Side-chain swaps in a nanobody designed against a sand fly odorant binding protein

The target was an odorant binding protein from Phlebotominae.

Target sequence: MKFTSAFFLFAFVTIATAITEEQKKKAQEHMQACSQEIGVSADKVANIRKGDFSNSDEKTQCFVDCFFKKVGFMNGDGAFQEKVAIEKLSQGDTDRRKVEQVVNKCKGEKGAGKCETAYKIYKCSYEARAELL

Starting nanobody, numbered sequentially along the chain: QVQLVESGGGLVQAGGSLRLSCAASGRTDDIDLMGWFRQAPGKERESVAAIFWFSGSTHYADSVKGRFTISRDNSKNTVYLQMNSLKPEDTAVYYCAAELRGEVLSFLGTLYWGQGTQVTVSS

Structure prediction before any mutation:
Amino acid sequence: MKFTSAFFLFAFVTIATAITEEQKKKAQEHMQACSQEIGVSADKVANIRKGDFSNSDEKTQCFVDCFFKKVGFMNGDGAFQEKVAIEKLSQGDTDRRKVEQVVNKCKGEKGAGKCETAYKIYKCSYEARAELL
Amino acid sequence: QVQLVESGGGLVQAGGSLRLSCAASGRTDDIDLMGWFRQAPGKERESVAAIFWFSGSTHYADSVKGRFTISRDNSKNTVYLQMNSLKPEDTAVYYCAAELRGEVLSFLGTLYWGQGTQVTVSS
């Protein structure tokens, strides 16, 4: 069969059996919209996706806030939506227990405002993966 | 699809050293985090060490801190585990694991496992 490990993708898939190109495309559309709305460069977005947090400026932080709002992880007041994050990240083949551990570790991160709060939650969640591998 | 091949296991006396290697092949462009787990007979698989691919940041289980060192060679898509001052308690099958970068700022990516390599530490 032509399907590979792509059927066992992590939590952004609302379909438990396989990721669809439609769901991947929707998330990419949100990222593109946030890049345009915030005015952050593609290179800066790529850097935080690979865990390079060394040169993150306010636009990069606000990009994360924008994206988290579009997917429902943050509300308009800058409050992290723990239950939404657990539900959406636990779909498909993702280990719900690991999702809960990452969220519980990182949900309390706070910054100077909404943008930095979203950024700190993302950074914490990214780094927590090494402890929970 | 990513394939992981471990090597370097074997039999060693207590106090000795071994170096494990794990070579990744296939769809390796998105590898984000690699690490080692181990499973002793009758025990659950436990995390040993992990390294973030681009930053080089490392994490270790308390039981191996100061004795084991994880490192990487990005040009060969390979991670290493230097195991020093080995104890009989380190006897286990050691598994390499790789996590691909999560799409769209997700916290978790797809996790791949190697077949494992046996490490036996005799007293």
């Amino acid at each position: 069969m032509k399907f590979t490990s792509a059927f066992f993708l992590f939590a952004f898939v609302t379909i438990a059996t396989a990721i669809t190109e439609e769901q991947k495309k929707k998330a990419q559309e949100h990222m593109q919209a946030c890049s345009q709305e915030i005015g952050v460069s593609a290179d800066k977005v790529a850097n935080i996706r690979k865990g390079d947090f060394s040169n993150s400026d306010e636009k990069t932080q606000c990009f994360v806030d924008c994206f988290f709002k579009k997917v429902g992880f943050m509300n308009g007041d800058g409050a992290f939506q723990e239950k939404v994050a657990i539900e959406k990240l636990s779909q498909g083949d993702t280990d719900r227990r690991k999702v809960e551990q990452v969220v519980n570790k990182c949900k309390g991160e706070k910054g100077a405002g909404k943008c930095e709060t979203a950024y700190k939650i993302y950074k914490c969640s990214y780094e927590a993966r090494a402890e929970l591998l | 699809q990513v394939q992981l091949v471990e090597s370097g296991g074997g039999l060693v006396q207590a106090g000795g050293s071994l170096r494990l290697s794990c070579a990744a092949s296939g769809r390796t462009d998105d590898i984000d985090l690699m690490g080692w787990f181990r499973q002793a007979p009758g025990k659950e698989r436990e995390s040993v060490a992990a390294i973030f691919w681009f930053s080089g940041s490392t994490h270790y289980a308390d039981s191996v801190k100061g004795r084991f060192t994880i490192s990487r060679d990005n040009s060969k898509n390979t991670v290493y585990l230097q195991m020093n001052s080995l104890k009989p308690e380190d006897t286990a099958v050691y598994y390499c694991a790789a996590e691909l970068r999560g799409e769209v700022l997700s916290f978790l990516g797809t996790l791949y496992w190697g077949q494992g390599t046996q490490v036996t530490v005799s007293s």

All structures, and all judgments of whether a swap strengthened, weakened or preserved binding, were computed rather than measured.

D32->N in CDR1 and E103->D in CDR3, when placed in the starting baseline, left predicted binding about where it was. N32 kept the hydrogen bond to target Y126 but, being uncharged, lost the salt bridge to target R129. The shorter D103 left target K24 and only grazed I19 and R49, and the binder shifted. The salt bridge therefore seemed dispensable here. Neither swap was kept.

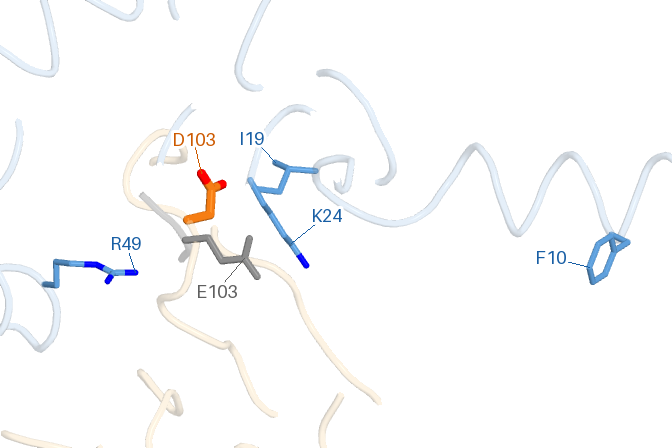
E103->D, with the old side chain in gray, the new one in orange, and target I19, K24 and R49 in blue. The close-ups each come from a single predicted structure, whose polar contacts are dashed; the description keeps to bonds found in a majority of the models.

Relative to the baseline, L33->T in CDR1 with V104->I in CDR3 made the nanobody a poorer predicted binder. L33 had rested against target R129, A130 and L133, and V104 against target F67. Threonine offers less nonpolar surface and isoleucine needs more room, but the candidate could not be placed reliably on the target, leaving the cause unresolved.

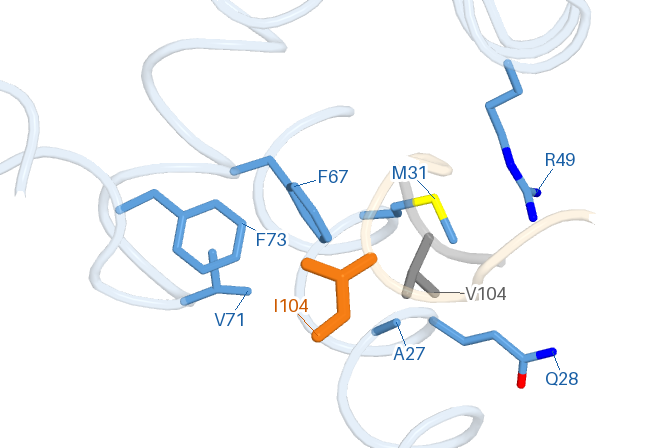
V104->I, shown with target A27, M31, F67 and V71.

The candidate carrying G109->S and L111->N in CDR3 was predicted to be on par with the baseline. G109 had no stable contact, and L111 only brushed target L133. Their replacements were similarly peripheral, grazing target T94 and D93 respectively, which may explain why polar residues were tolerated. The baseline was unchanged.

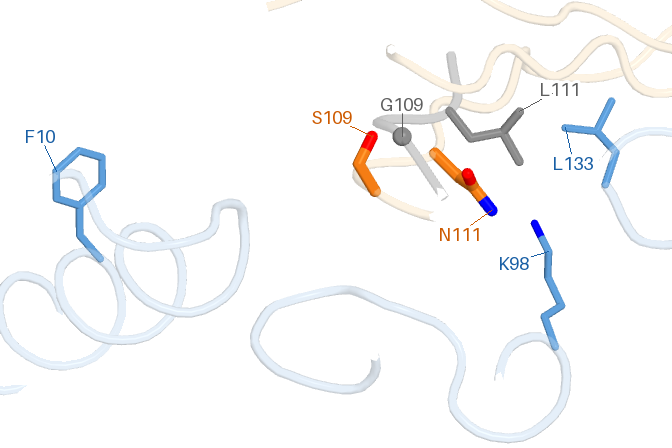
L111->N and G109->S, shown with target F10, K98 and L133.

The predicted consequence of R27->H and D32->A in CDR1, with G109->D in CDR3, was weakened binding. Of the original residues, only D32 had engaged the target steadily, and alanine could reproduce neither its hydrogen bond to target Y126 nor its salt bridge to R129. That loss was a plausible cause, although the swaps were not separated and no dependable complex emerged.

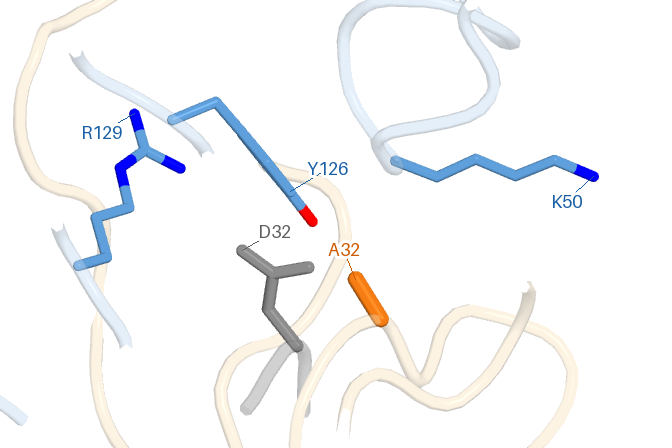
D32->A, shown with target K50, Y126 and R129.

R101->E and L105->N, when introduced into CDR3 of the baseline, shifted predicted binding unfavorably. R101 had lain along target R49 and K50, while L105 had sat among target R49, F63, F67 and Y122. A polar amide would probably suit those largely aromatic surroundings poorly, but the new binding mode was uncertain, and the charge reversal may also have mattered.

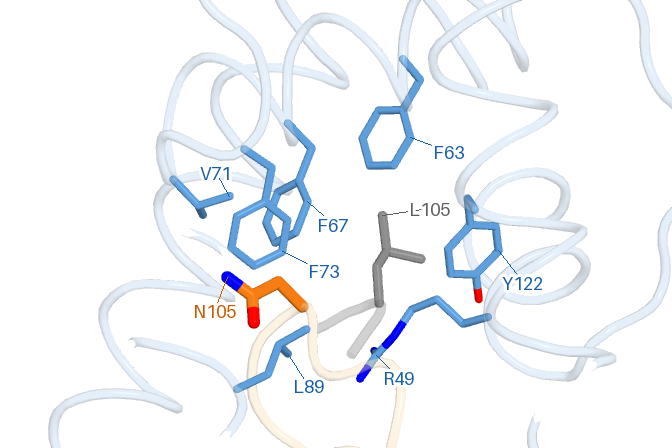
L105->N, shown with target R49, F63, F67 and Y122.

Compared with the baseline, the CDR3 swaps L105->G, G109->N and Y112->W gave a poorer predicted binder. Neither G109 nor Y112 had held a steady contact, so removal of the leucine side chain from its aromatic neighbors was the simplest explanation. No trustworthy structure was obtained to check it.

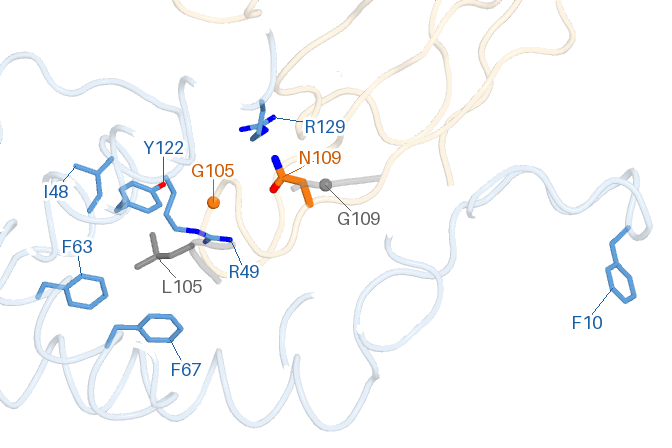
L105->G and G109->N, shown with target F63, F67, Y122 and R129.

With F52->L in CDR2 and L105->Y in CDR3, the nanobody was expected to bind more tightly than the baseline. Binder L52 retained contact with target E127 and A130 but lost Y126. Y105 exchanged the leucine's partners for target F73, K88 and L89, where its ring could meet both aromatic and aliphatic surfaces. Binder R101 also gained a hydrogen bond to the backbone of target R49. Neither swap could be credited alone, and both entered the baseline.

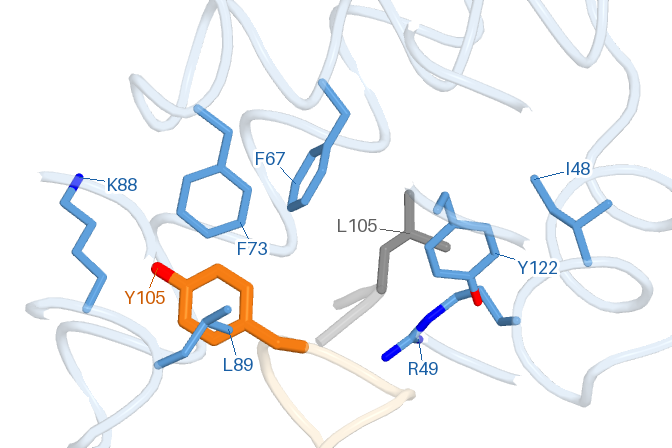
L105->Y, shown with target F67, F73, K88 and L89.

Combining S106->P, F107->I and L111->T in CDR3 resulted in stronger predicted binding. P106 gave up serine's hydrogen bonds to target R49 and Y122, instead lying against Y122 and Y126 while keeping its backbone hydrogen bond to target R129. I107 contacted target L89, V102 and R129, and its backbone bonded to target K98. T111 made no lasting contact. Proline may have helped by stiffening the loop, although its effect was not isolated. All three swaps were carried forward.

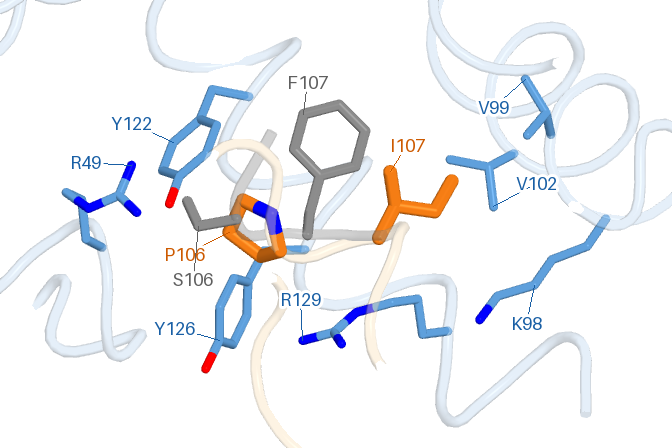
F107->I and S106->P, shown with target K98, V102, Y122, Y126 and R129.

Y105->R, when placed in this baseline, shifted predicted binding very unfavorably. The tyrosine had been surrounded by target I19, F67, F73 and L89, whereas arginine made only a hydrogen bond to target T94. The binder moved, and its P106 lost contact with target Y126 and the backbone bond to R129. The nonpolar site apparently accommodated a charge poorly, and tyrosine was retained.

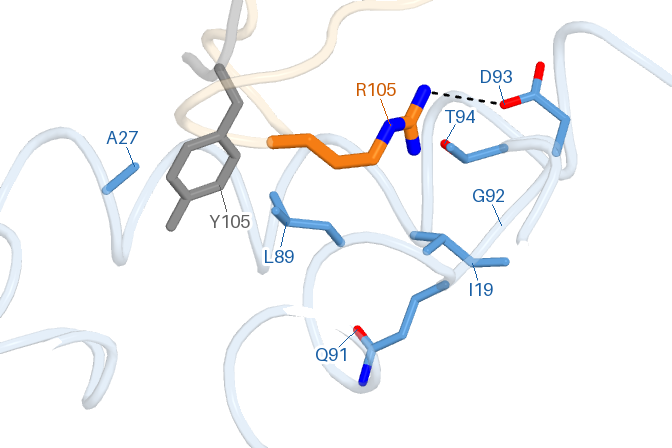
Y105->R, shown with target I19, L89, Q91 and T94.

Relative to the baseline, L108->F in CDR3 made the nanobody a far better predicted binder. Leucine had touched target A18, L89 and T94. Phenylalanine kept the latter two and reached target V99, V102 and R129, while binder Y105 gained target V71 and K88. The larger ring probably filled this partly hydrophobic surface more completely, outweighing losses that included a salt bridge between binder E99 and target K98. This candidate became the baseline.

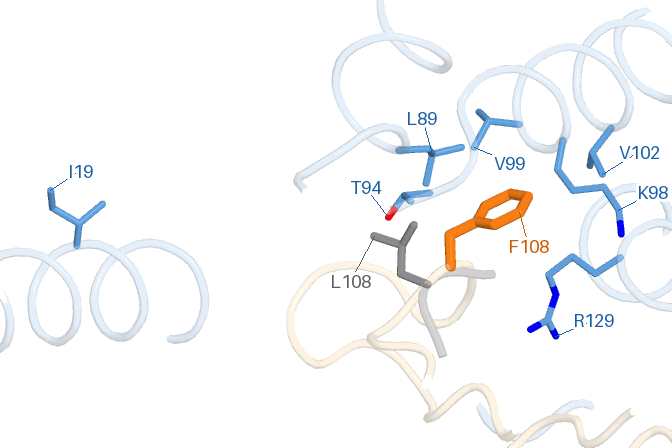
L108->F, shown with target L89, T94, V99, V102 and R129.

The Y105->M candidate was predicted to bind far more loosely than the baseline. Methionine kept tyrosine's contacts with target F67, F73 and L89 and added F68, but lost V71 and K88. So modest a change in contacts did not fully explain the size of the drop. The site may favor a broad, rigid ring over a flexible chain, even a hydrophobic one, and tyrosine again stayed.

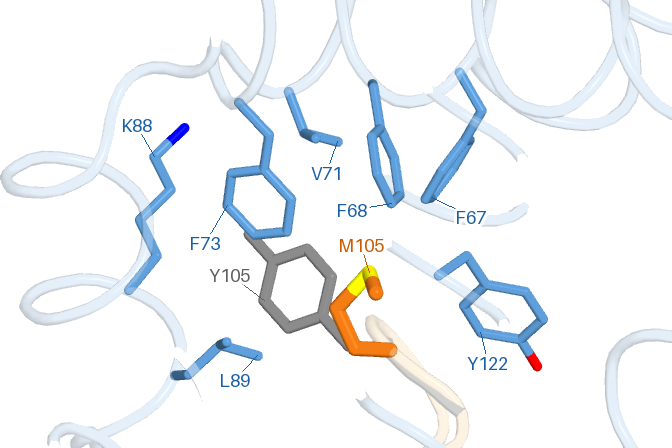
Y105->M, shown with target F67, F68, V71, F73, K88 and L89.

The predicted consequence of E103->K was roughly preserved binding. Both side chains lay against target K24 despite their opposite charges, suggesting that charge mattered little at this CDR3 position. The baseline kept its glutamate.

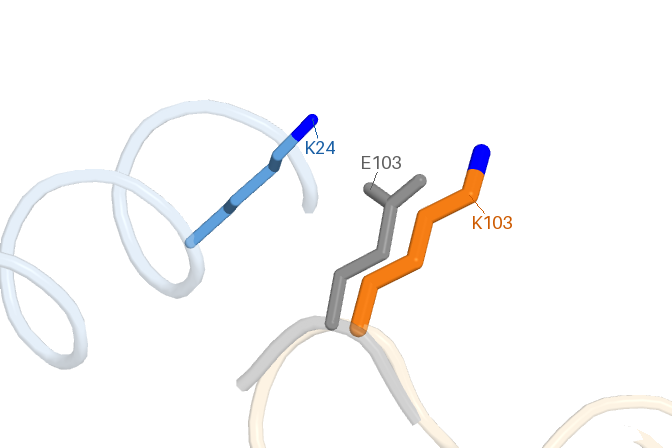
E103->K, shown with target K24.

G102->S, when placed in CDR3 of the baseline, shifted predicted binding favorably. Serine kept glycine's backbone hydrogen bond to target R49 and added no contact of its own. Elsewhere, binder D32 settled against target R129, and binder P106 exchanged target R49 for F67 and F68. The benefit was probably indirect, perhaps because serine restricts the loop more than glycine does. The swap joined the baseline.

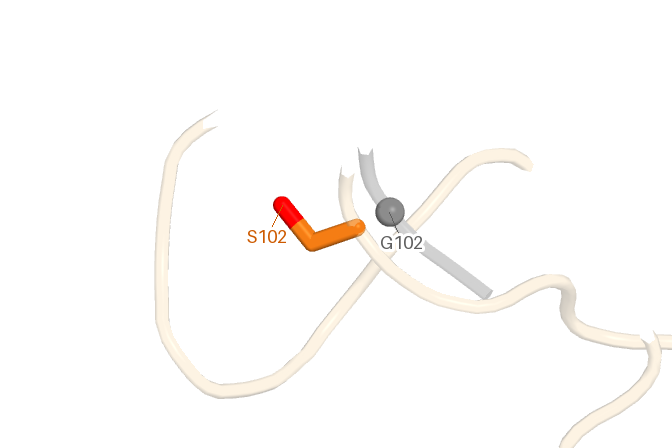
G102->S, with no target residue near enough to be drawn.

Compared with the baseline, D32->F in CDR1, A50->F in CDR2 and F108->E in CDR3 together gave a far poorer predicted binder. These swaps removed the aspartate that had bonded to target Y126 and R129, added bulk where alanine had met target A130, and replaced the ring beside target L89, V99 and V102 with a charge. Any of them could have contributed, and no reliable complex was available to distinguish them.

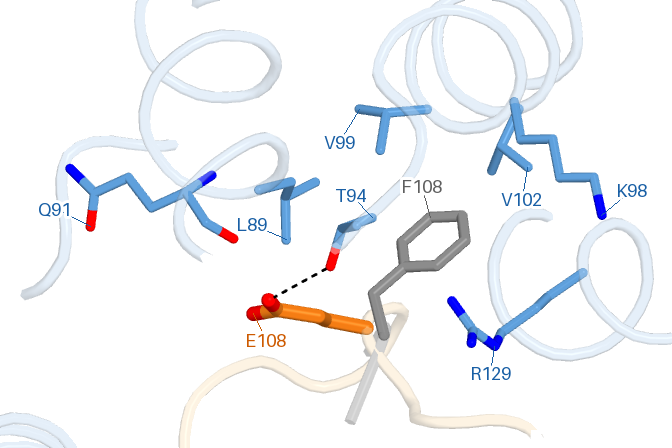
F108->E, shown with target L89, T94, K98, V99, V102 and R129.

With D32->G in CDR1 and I107->L in CDR3, the nanobody was expected to bind far more weakly than the baseline. L107 kept most of isoleucine's partners, namely target L89, Y122, S125 and Y126. G32, however, only skimmed target Y126 and R129, losing both the hydrogen bond and the salt bridge, and binder R101 lost its bond to the backbone of target R49. The glycine was thus the likelier cause, although it was not tested alone. Neither swap was kept.

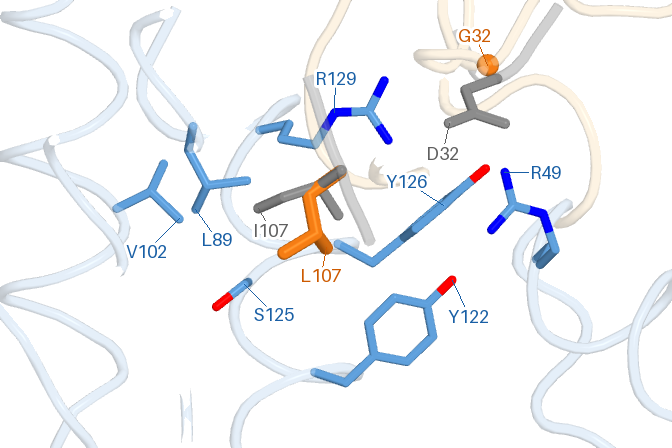
I107->L and D32->G, shown with target L89, Y122, S125, Y126 and R129.

The best design carried F52->L, G102->S, L105->Y, S106->P, F107->I, L108->F and L111->T. It was predicted to bind far better than the starting nanobody, and its interface was modeled with confidence.

Final nanobody: QVQLVESGGGLVQAGGSLRLSCAASGRTDDIDLMGWFRQAPGKERESVAAILWFSGSTHYADSVKGRFTISRDNSKNTVYLQMNSLKPEDTAVYYCAAELRSEVYPIFGTTYWGQGTQVTVSS

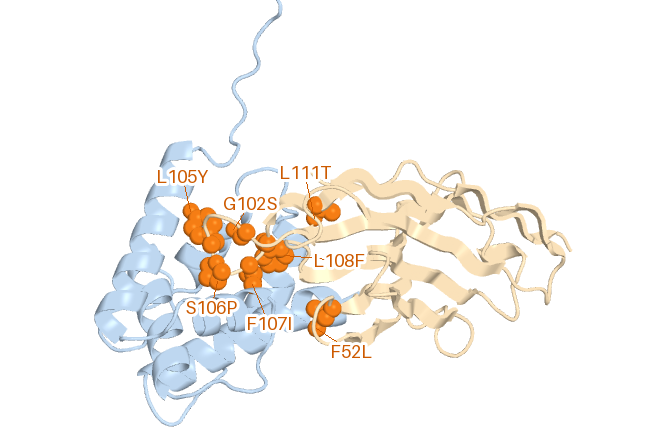
The final complex, with the target in pale blue, the binder in pale orange, and the side chains that differ from the start as orange spheres.

Overall, the predictions favored a binder that presented a largely hydrophobic CDR3 segment at positions 105 to 108. Single swaps gave the clearest support to its two aromatic rings: tyrosine at 105, against target V71, F73, K88 and L89, and phenylalanine at 108, against target L89, V99 and V102. Between them, proline and isoleucine met a surface including target F67, F68, Y122 and Y126, although their separate contributions were unknown. Serine was preferred to glycine at binder position 102. In CDR1, position 32 appeared to need a side chain able to hydrogen-bond to target Y126, since the candidate with asparagine held level while those with alanine, phenylalanine or glycine fell, always alongside other swaps. Binder positions 103 and 111 were more permissive. The predictions argued against arginine or methionine at 105 and, less directly, against asparagine or glycine there, a charge at 108, and loss of the polar side chain at 32.